The target is an antibiotic biosynthesis monooxygenase from Desulfobacterales, or possibly one domain of it. Its site is a mostly helical surface, with nonpolar side chains bordered by polar and charged ones.

Target sequence: MVGLELRILLEKEKRKEFLQAFDLLSKPQDKNDACVQKTLYENVGEDGRFIWVERWKDLKALKNYLISDHYRSLLGVIEVLGELEDMQLVEFKASFDH

The starting design is a 77-residue minibinder: MKNLSDEQAIEIASKLFDIFSKSGDPFDGIFKALAKAILESAEKNDEETRKKALRLLLYFAENSPEFGEALKEALNQ

Predicted structure:
Amino acid sequence: MVGLELRILLEKEKRKEFLQAFDLLSKPQDKNDACVQKTLYENVGEDGRFIWVERWKDLKALKNYLISDHYRSLLGVIEVLGELEDMQLVEFKASFDH
Amino acid sequence: MKNLSDEQAIEIASKLFDIFSKSGDPFDGIFKALAKAILESAEKNDEETRKKALRLLLYFAENSPEFGEALKEALNQ
Repeated sequence: MVGLELRILLEKEKRKEFLQAFDLLSKPQDKNDACVQKTLYENVGEDGRFIWVERWKDLKALKNYLISDHYRSLLGVIEVLGELEDMQLVEFKASFDH
Repeated sequence: MKNLSDEQAIEIASKLFDIFSKSGDPFDGIFKALAKAILESAEKNDEETRKKALRLLLYFAENSPEFGEALKEALNQ
């Protein structure tokens, strides 16, 4: 199992717009069995700082996603509402996810 | 809608901004933000940002019925 972590800093007072975009972007992915989880974390102590986390079954599925229109749209939302500060691919130890 | 000219894209973005400034739509904030991004990037001659924002509008139009209906209404005005 592999993960995608995006660290996002929103422009001031863009939280509402970002949460609306998260809702819109999450619905198309409900039908993709290779994406097993999407989670949005908000930093309680610092407004506008978020971590967008996705968990995928394998690296092949994640790589296909990263060239998709959906992922480009996610990046587009981040660029319209703020800034992508960091992107990390994370491999989880496979012995935990069987 | 995928082959809009720059002038058409700006006109549509202006209409969308006006519509969603007056709307109670649950997604009015993101609709307005996308329209504003198109207008601001066009004013700055930032073609790449304007094209990215327009592509994002079209993506939501194809994948969100509520957004698609609003976009069609704007085009028919």

Every structure here is predicted, and every verdict on binding is computed from those structures rather than measured.

At the start, the binder's loop and the beginning of helix 2 sit against target Q20, A21 and L24. Its helix 3 lies along the target's stretch from D69 to V80, with binder F60 reaching target L24, L25 and V77. Mutations are always in the binder, and each mutant is compared with the reference, meaning the best design so far.

The first mutant combines P26→W, F27→L and A33→I, and the predicted effect is strongly unfavorable for binding. In the reference, the backbone of P26 hydrogen bonds to target Q20, F27 rests on target L24, and A33 just grazes target E17, V80 and L81. The mutant cannot be placed reliably on the target. Crowding at 33 or an altered loop could be responsible, but the mutations can't be separated.

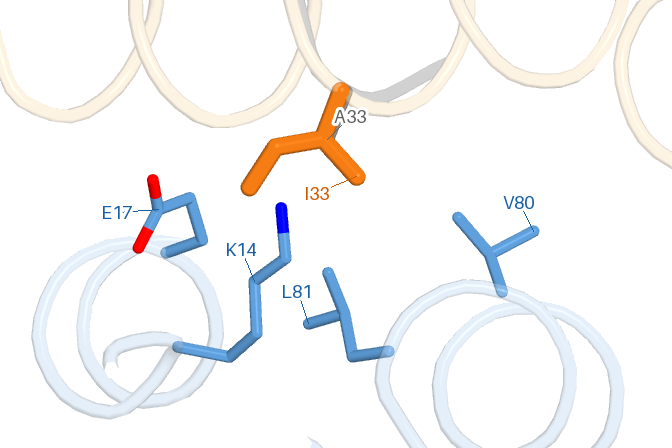
A33→I laid onto the reference pose near target K14, E17, V80 and L81, with the old side chain gray, the new one orange and target residues blue. These views use one predicted model apiece and draw its polar contacts as dashes; only those that persist from model to model count as bonds in the text.

For F27→Y with R55→F, the computed effect on binding is favorable. Y27 keeps the contact with target L24, extends to Q20 and D23, and hydrogen bonds to target D23 and K27, as its added hydroxyl allows. R55 sat against target R72, positive charge beside positive charge, whereas the neutral F55 ring lies on target D69, R72 and S73. Binder F31 also picks up target L24, while binder Y59 loses a hydrogen bond to target H70. Either mutation could explain the gain, and both enter the reference.

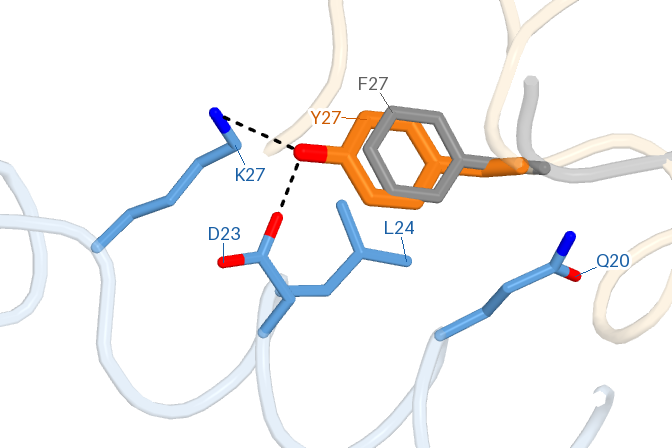
F27→Y with target Q20, D23, L24 and K27.

Judged against the reference, the I30→Q mutant's predicted hold on the target is far looser. I30 sits against target Q20 and A21 and makes a backbone hydrogen bond to Q20. With glutamine, no dependable pose emerges. A likely reason is that a polar amide is costly to bury against this largely nonpolar spot.

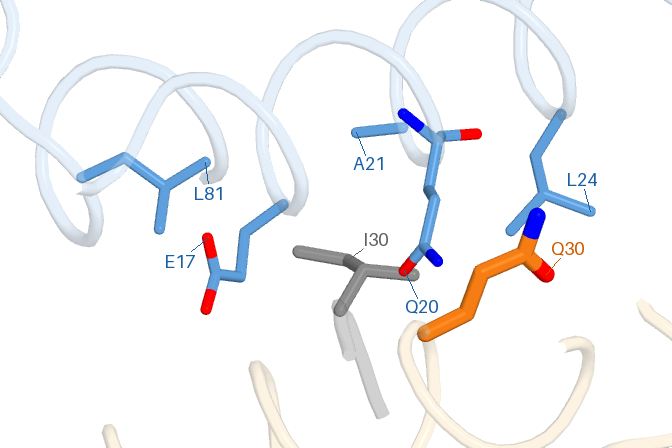
I30→Q laid onto the reference pose, with target E17, Q20, A21, L24 and L81.

Relative to the reference, P26→Q, I30→T and Y59→N together are expected to bind worse. Q26 keeps the backbone bond to target Q20. T30 stays on target A21 and adds hydrogen bonds to Q20 and to the backbone of E17 and A21. N59 hydrogen bonds to target S73 but gives up the tyrosine's packing on D69, H70 and S73. The extra hydrogen bonds apparently don't make up for the smaller side chains.

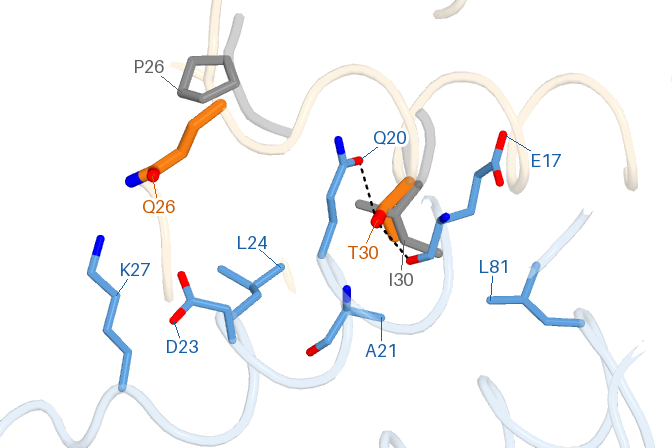
I30→T and P26→Q with target E17, Q20, A21, D23, L24 and K27.

Computing Y27→H with F60→I against the reference gives a strongly negative outcome for binding. The model finds no convincing placement. Histidine has less reach than the tyrosine that bonds to target D23 and K27, and isoleucine lacks the broad ring that covers target L24, L25 and V77. Either loss may matter.

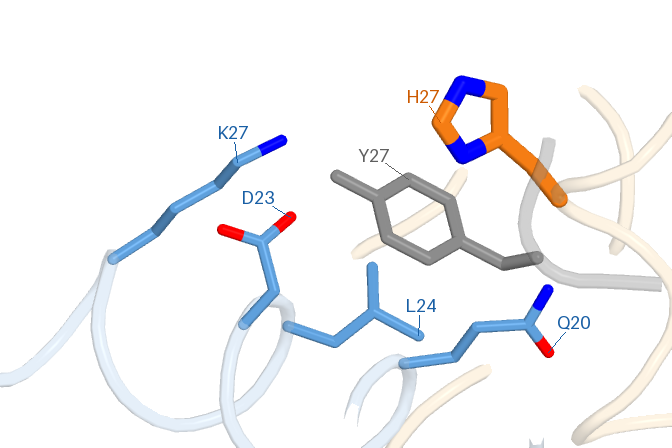
Y27→H with target Q20, D23, L24 and K27.

Next comes G29→S, which leaves predicted binding essentially unaffected. Serine keeps the backbone bond to target Q20 and adds contact with K16 and E17, and binder I30 now touches target E17 too. These additions bring no clear benefit, so the reference keeps glycine.

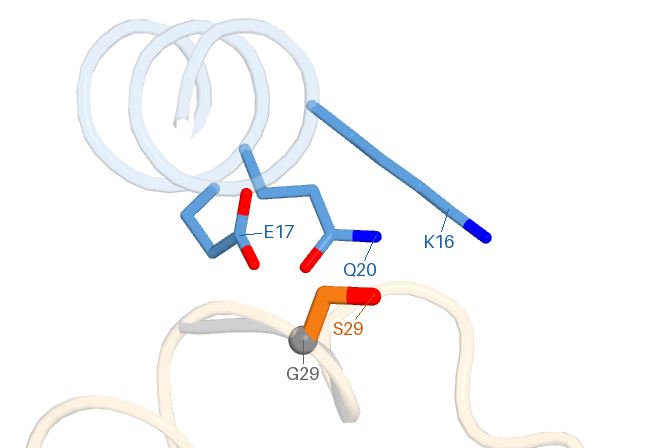
G29→S with target K16, E17 and Q20.

The modelled effect of F60→M is unfavorable for binding. Methionine still reaches target L24 and L25 but loses V77, while binder Y59 regains its hydrogen bond to target H70. Since this mutation comes alone, it suggests that a flexible chain fills this hydrophobic patch less well than a flat ring.

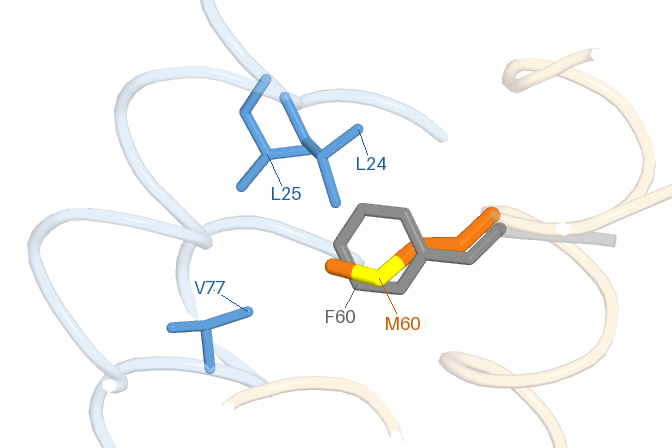
F60→M with target L24, L25 and V77.

For Y27→K, A33→E and F60→G, the predicted effect on binding is very unfavorable, with no trustworthy pose. Glycine removes the side chain covering target L24, L25 and V77. In the reference geometry, lysine would approach target K27 and glutamate would approach target E17, both like-charge pairings. Any of these could contribute.

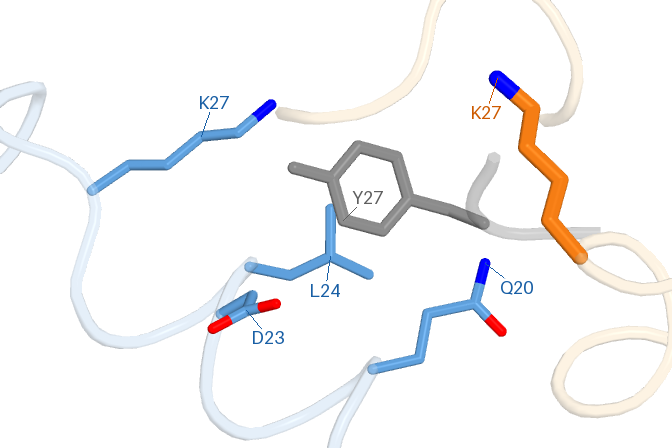
Y27→K with target Q20, D23, L24 and K27.

Against the reference, Y27→M on its own gives a much looser predicted hold. The mutant has no well-defined position on the target. Methionine offers neither a ring to lay on target L24 nor a hydroxyl for target D23 and K27. The starting phenylalanine does support a pose, so the ring itself probably matters.

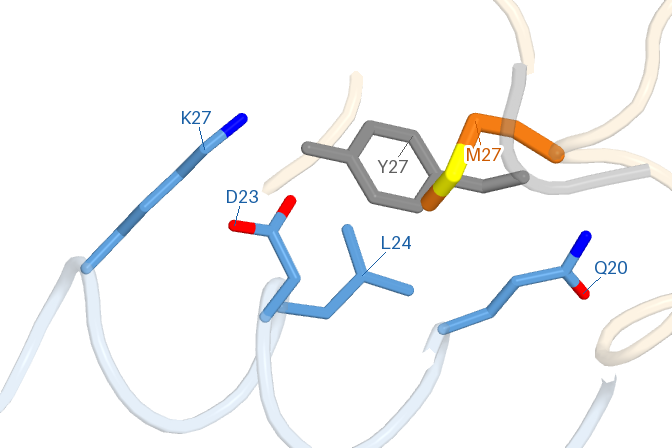
Y27→M with target Q20, D23, L24 and K27.

A mutant with Q8→E, G29→S and I30→F is expected to bind better than the reference. F30 keeps the backbone bond to target Q20 and the contact with A21, and spreads onto E17, L24, V77 and L81, bridging both sides of the site. S29 again meets target K16 and E17, while binder L34 loses target V80. Position 8 has no lasting contact either way and G29→S alone is neutral, so F30 is the likeliest contributor, though it is not tested alone. All three are carried forward.

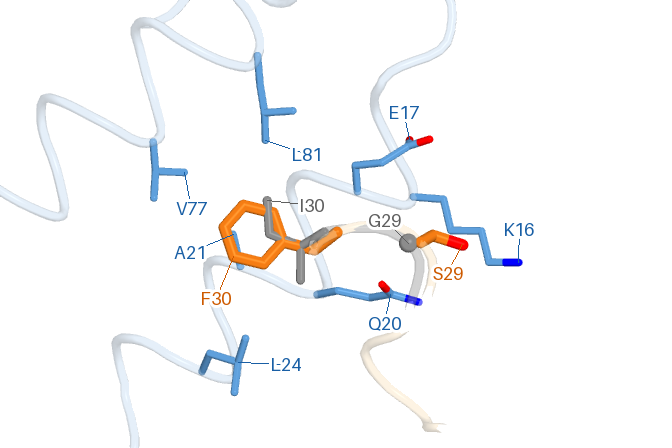
I30→F and G29→S with target K16, E17, Q20, A21, L24, V77 and L81.

With L34→I, the computed outcome is positive for binding, and this becomes the reference. Neither side chain at 34 touches the target consistently. Meanwhile, binder F30 loses target L81, binder F60 loses target V77, and binder K36 comes near the like-charged target K14. The contacts don't explain this gain.

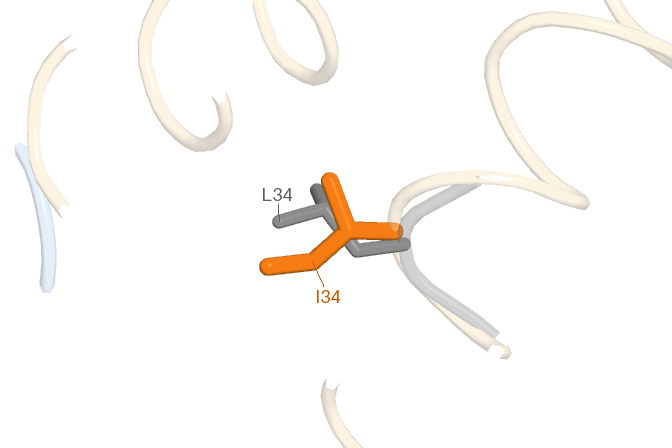
L34→I, with no target residue close enough to draw.

Now take Y27→M, K52→I and F55→S, which greatly diminish predicted binding. The binder adopts a different pose. Position 27 leaves target D23, L24 and K27 for V80, while position 52 leaves its salt bridge with target E79 for Q20 and L24. S55 only brushes target Q20, far from the phenylalanine's partners. Y27→M is already damaging alone, so this says little about the other two mutations.

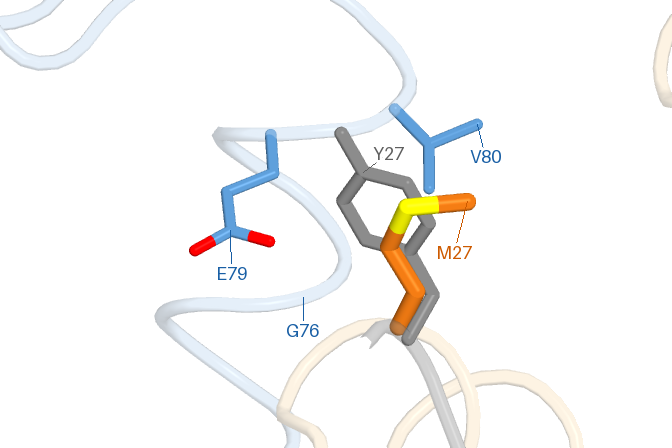
Y27→M with the old binder laid onto the new pose, near target G76, E79 and V80.

Y27→M paired with F31→A has a strongly unfavorable predicted effect. M27 only skims target Q20 and L24, the tyrosine's hydrogen bonds are gone, and A31 no longer reaches target L24. Binder S29 also loses its backbone bond to target Q20, although binder F60 recovers target V77. Two rings leave L24 at once, but the separate cost of F31→A is unknown.

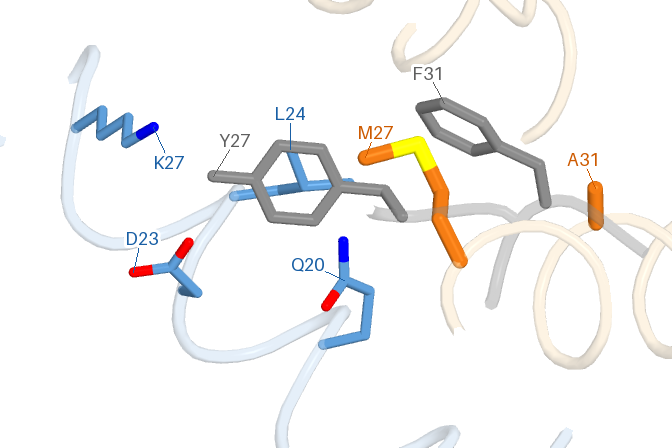
Y27→M and F31→A with target Q20, D23, L24 and K27.

For F55→R with N63→R, the modelled effect on binding is unfavorable. Arginine at 55 gives up the packing on target D69, R72 and S73 and restores the like-charge pairing with R72. R63 makes a backbone hydrogen bond to target Q29, which asparagine hardly reached, and binder F30 and F60 regain target L81 and V77, respectively. The change at 55 plausibly outweighs those additions.

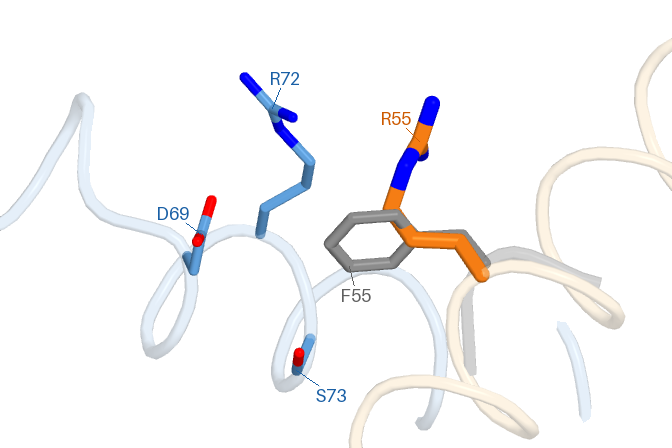
F55→R with target D69, R72 and S73.

Measured against the reference in the model, A33→F with F55→L has a far looser hold, and no reliable pose appears. A33 already sits against target E17, so a ring may not fit there. Leucine at 55 may also cover target D69, R72 and S73 less well than phenylalanine.

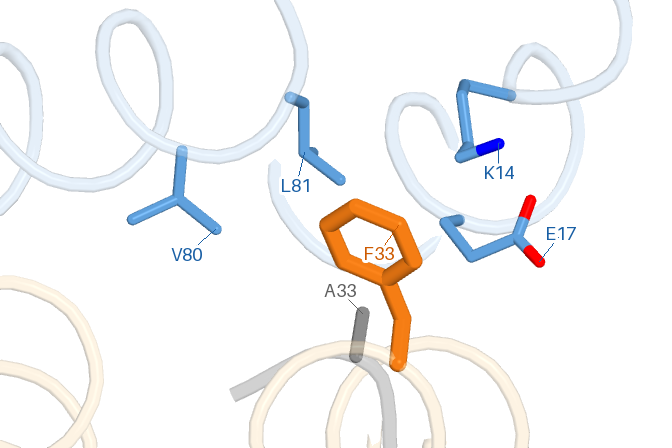
A33→F with target K14, E17, V80 and L81.

Relative to the reference, P26→E, D28→A and K52→I are predicted to bind better. E26 retains the backbone bond to target Q20 despite lying near the like-charged D23. Position 28 makes only glancing contact with target Q20 before and after. I52 gives up the salt bridge to target E79 but stays against that residue and adds G76, whose lack of a side chain leaves room for close packing. That trade may help, but the gain belongs to the set, and all three are kept.

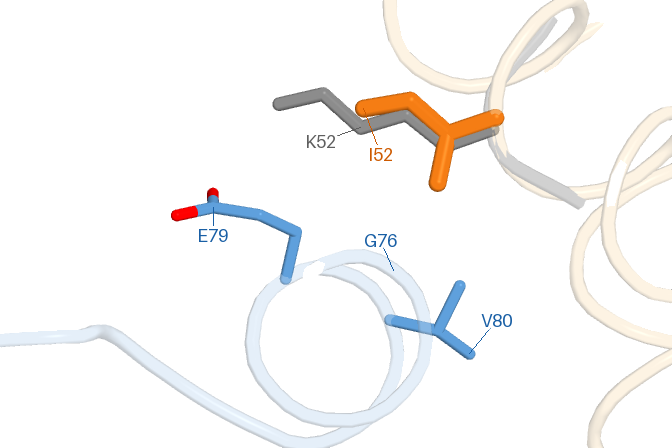
K52→I with target G76, E79 and V80.

Computed against the reference, E26→F, S29→A and F55→V come out strongly negative for binding. The pose shifts, and none of the new residues keeps steady contact. Positions 26 and 29 lose their backbone bonds to target Q20, 29 loses target K16, and 55 leaves target D69, R72 and S73. Alanine and phenylalanine have the same backbone groups available, so the lost bonds probably reflect the displacement.

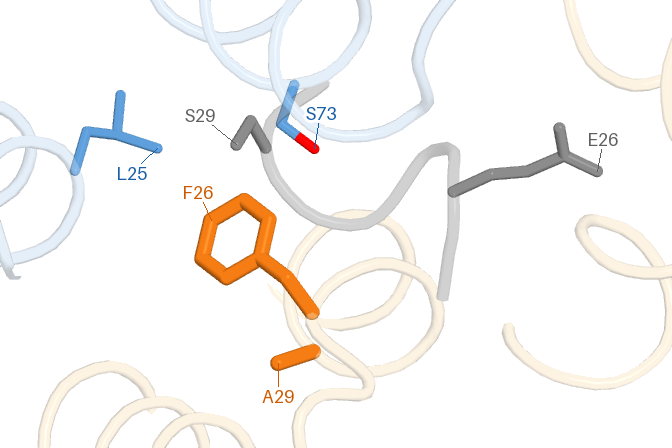
E26→F and S29→A with the old binder laid onto the new pose, near target L25 and S73.

Here L58→F and P65→E are examined, and predicted binding is about unchanged. Position 58 in helix 3 and position 65 in helix 4 make no sustained target contact before or after, which fits the flat result. Neither mutation is kept.

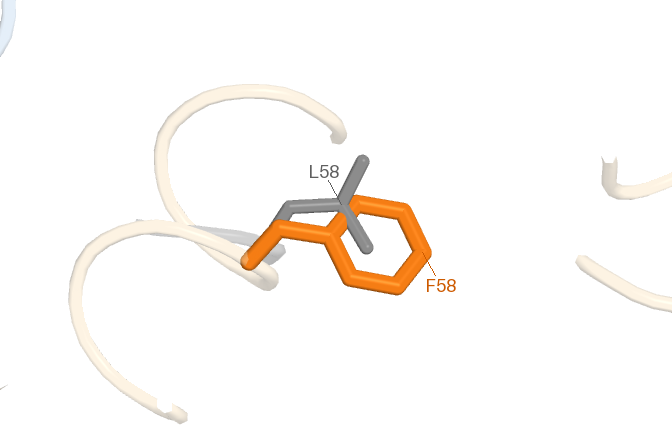
L58→F, with no target residue close enough to draw.

The best design overall carries Q8→E, P26→E, F27→Y, D28→A, G29→S, I30→F, L34→I, K52→I and R55→F. It is predicted to bind far better than the start, with a confidently modelled interface.

Final sequence: MKNLSDEEAIEIASKLFDIFSKSGDEYASFFKAIAKAILESAEKNDEETRKIALFLLLYFAENSPEFGEALKEALNQ

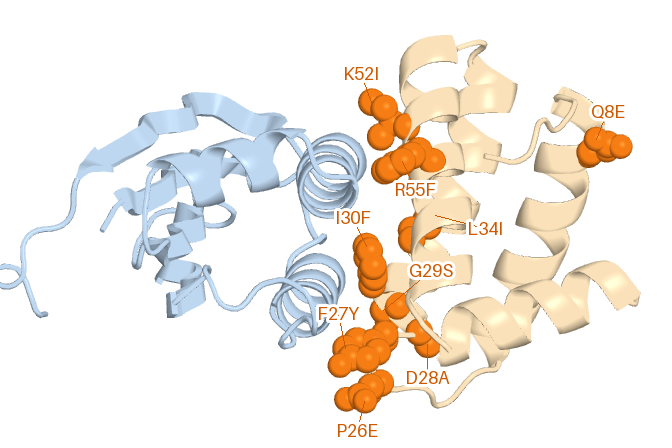
The final complex, with the target pale blue, the binder pale orange and side chains that differ from the start as orange spheres.

For this target, the predictions favor an aromatic cluster around its L24, formed by binder Y27, F30, F31 and F60. Tyrosine suits 27, where it can also hydrogen bond to target D23 and K27. Position 30 does best with a large nonpolar ring reaching target A21 and V77, and 60 prefers phenylalanine to methionine over target L24 and L25. The binder's backbone at 26, 29 and 30 should stay placed to hydrogen bond with target Q20.

Along helix 3, the favored designs cover target D69 through V80 with hydrophobic and aromatic side chains: isoleucine at 52, phenylalanine at 55, leucine at 56 and tyrosine at 59. Much of that evidence comes from combined mutations, and L56 is never varied. Isoleucine at 34 is favored for reasons the contacts leave open.

The clearest things to avoid are methionine at 27 or 60 and glutamine at 30. With less certainty, the predictions also disfavor anything larger than alanine at 33, and either a smaller side chain or a positive charge at 55, facing target R72.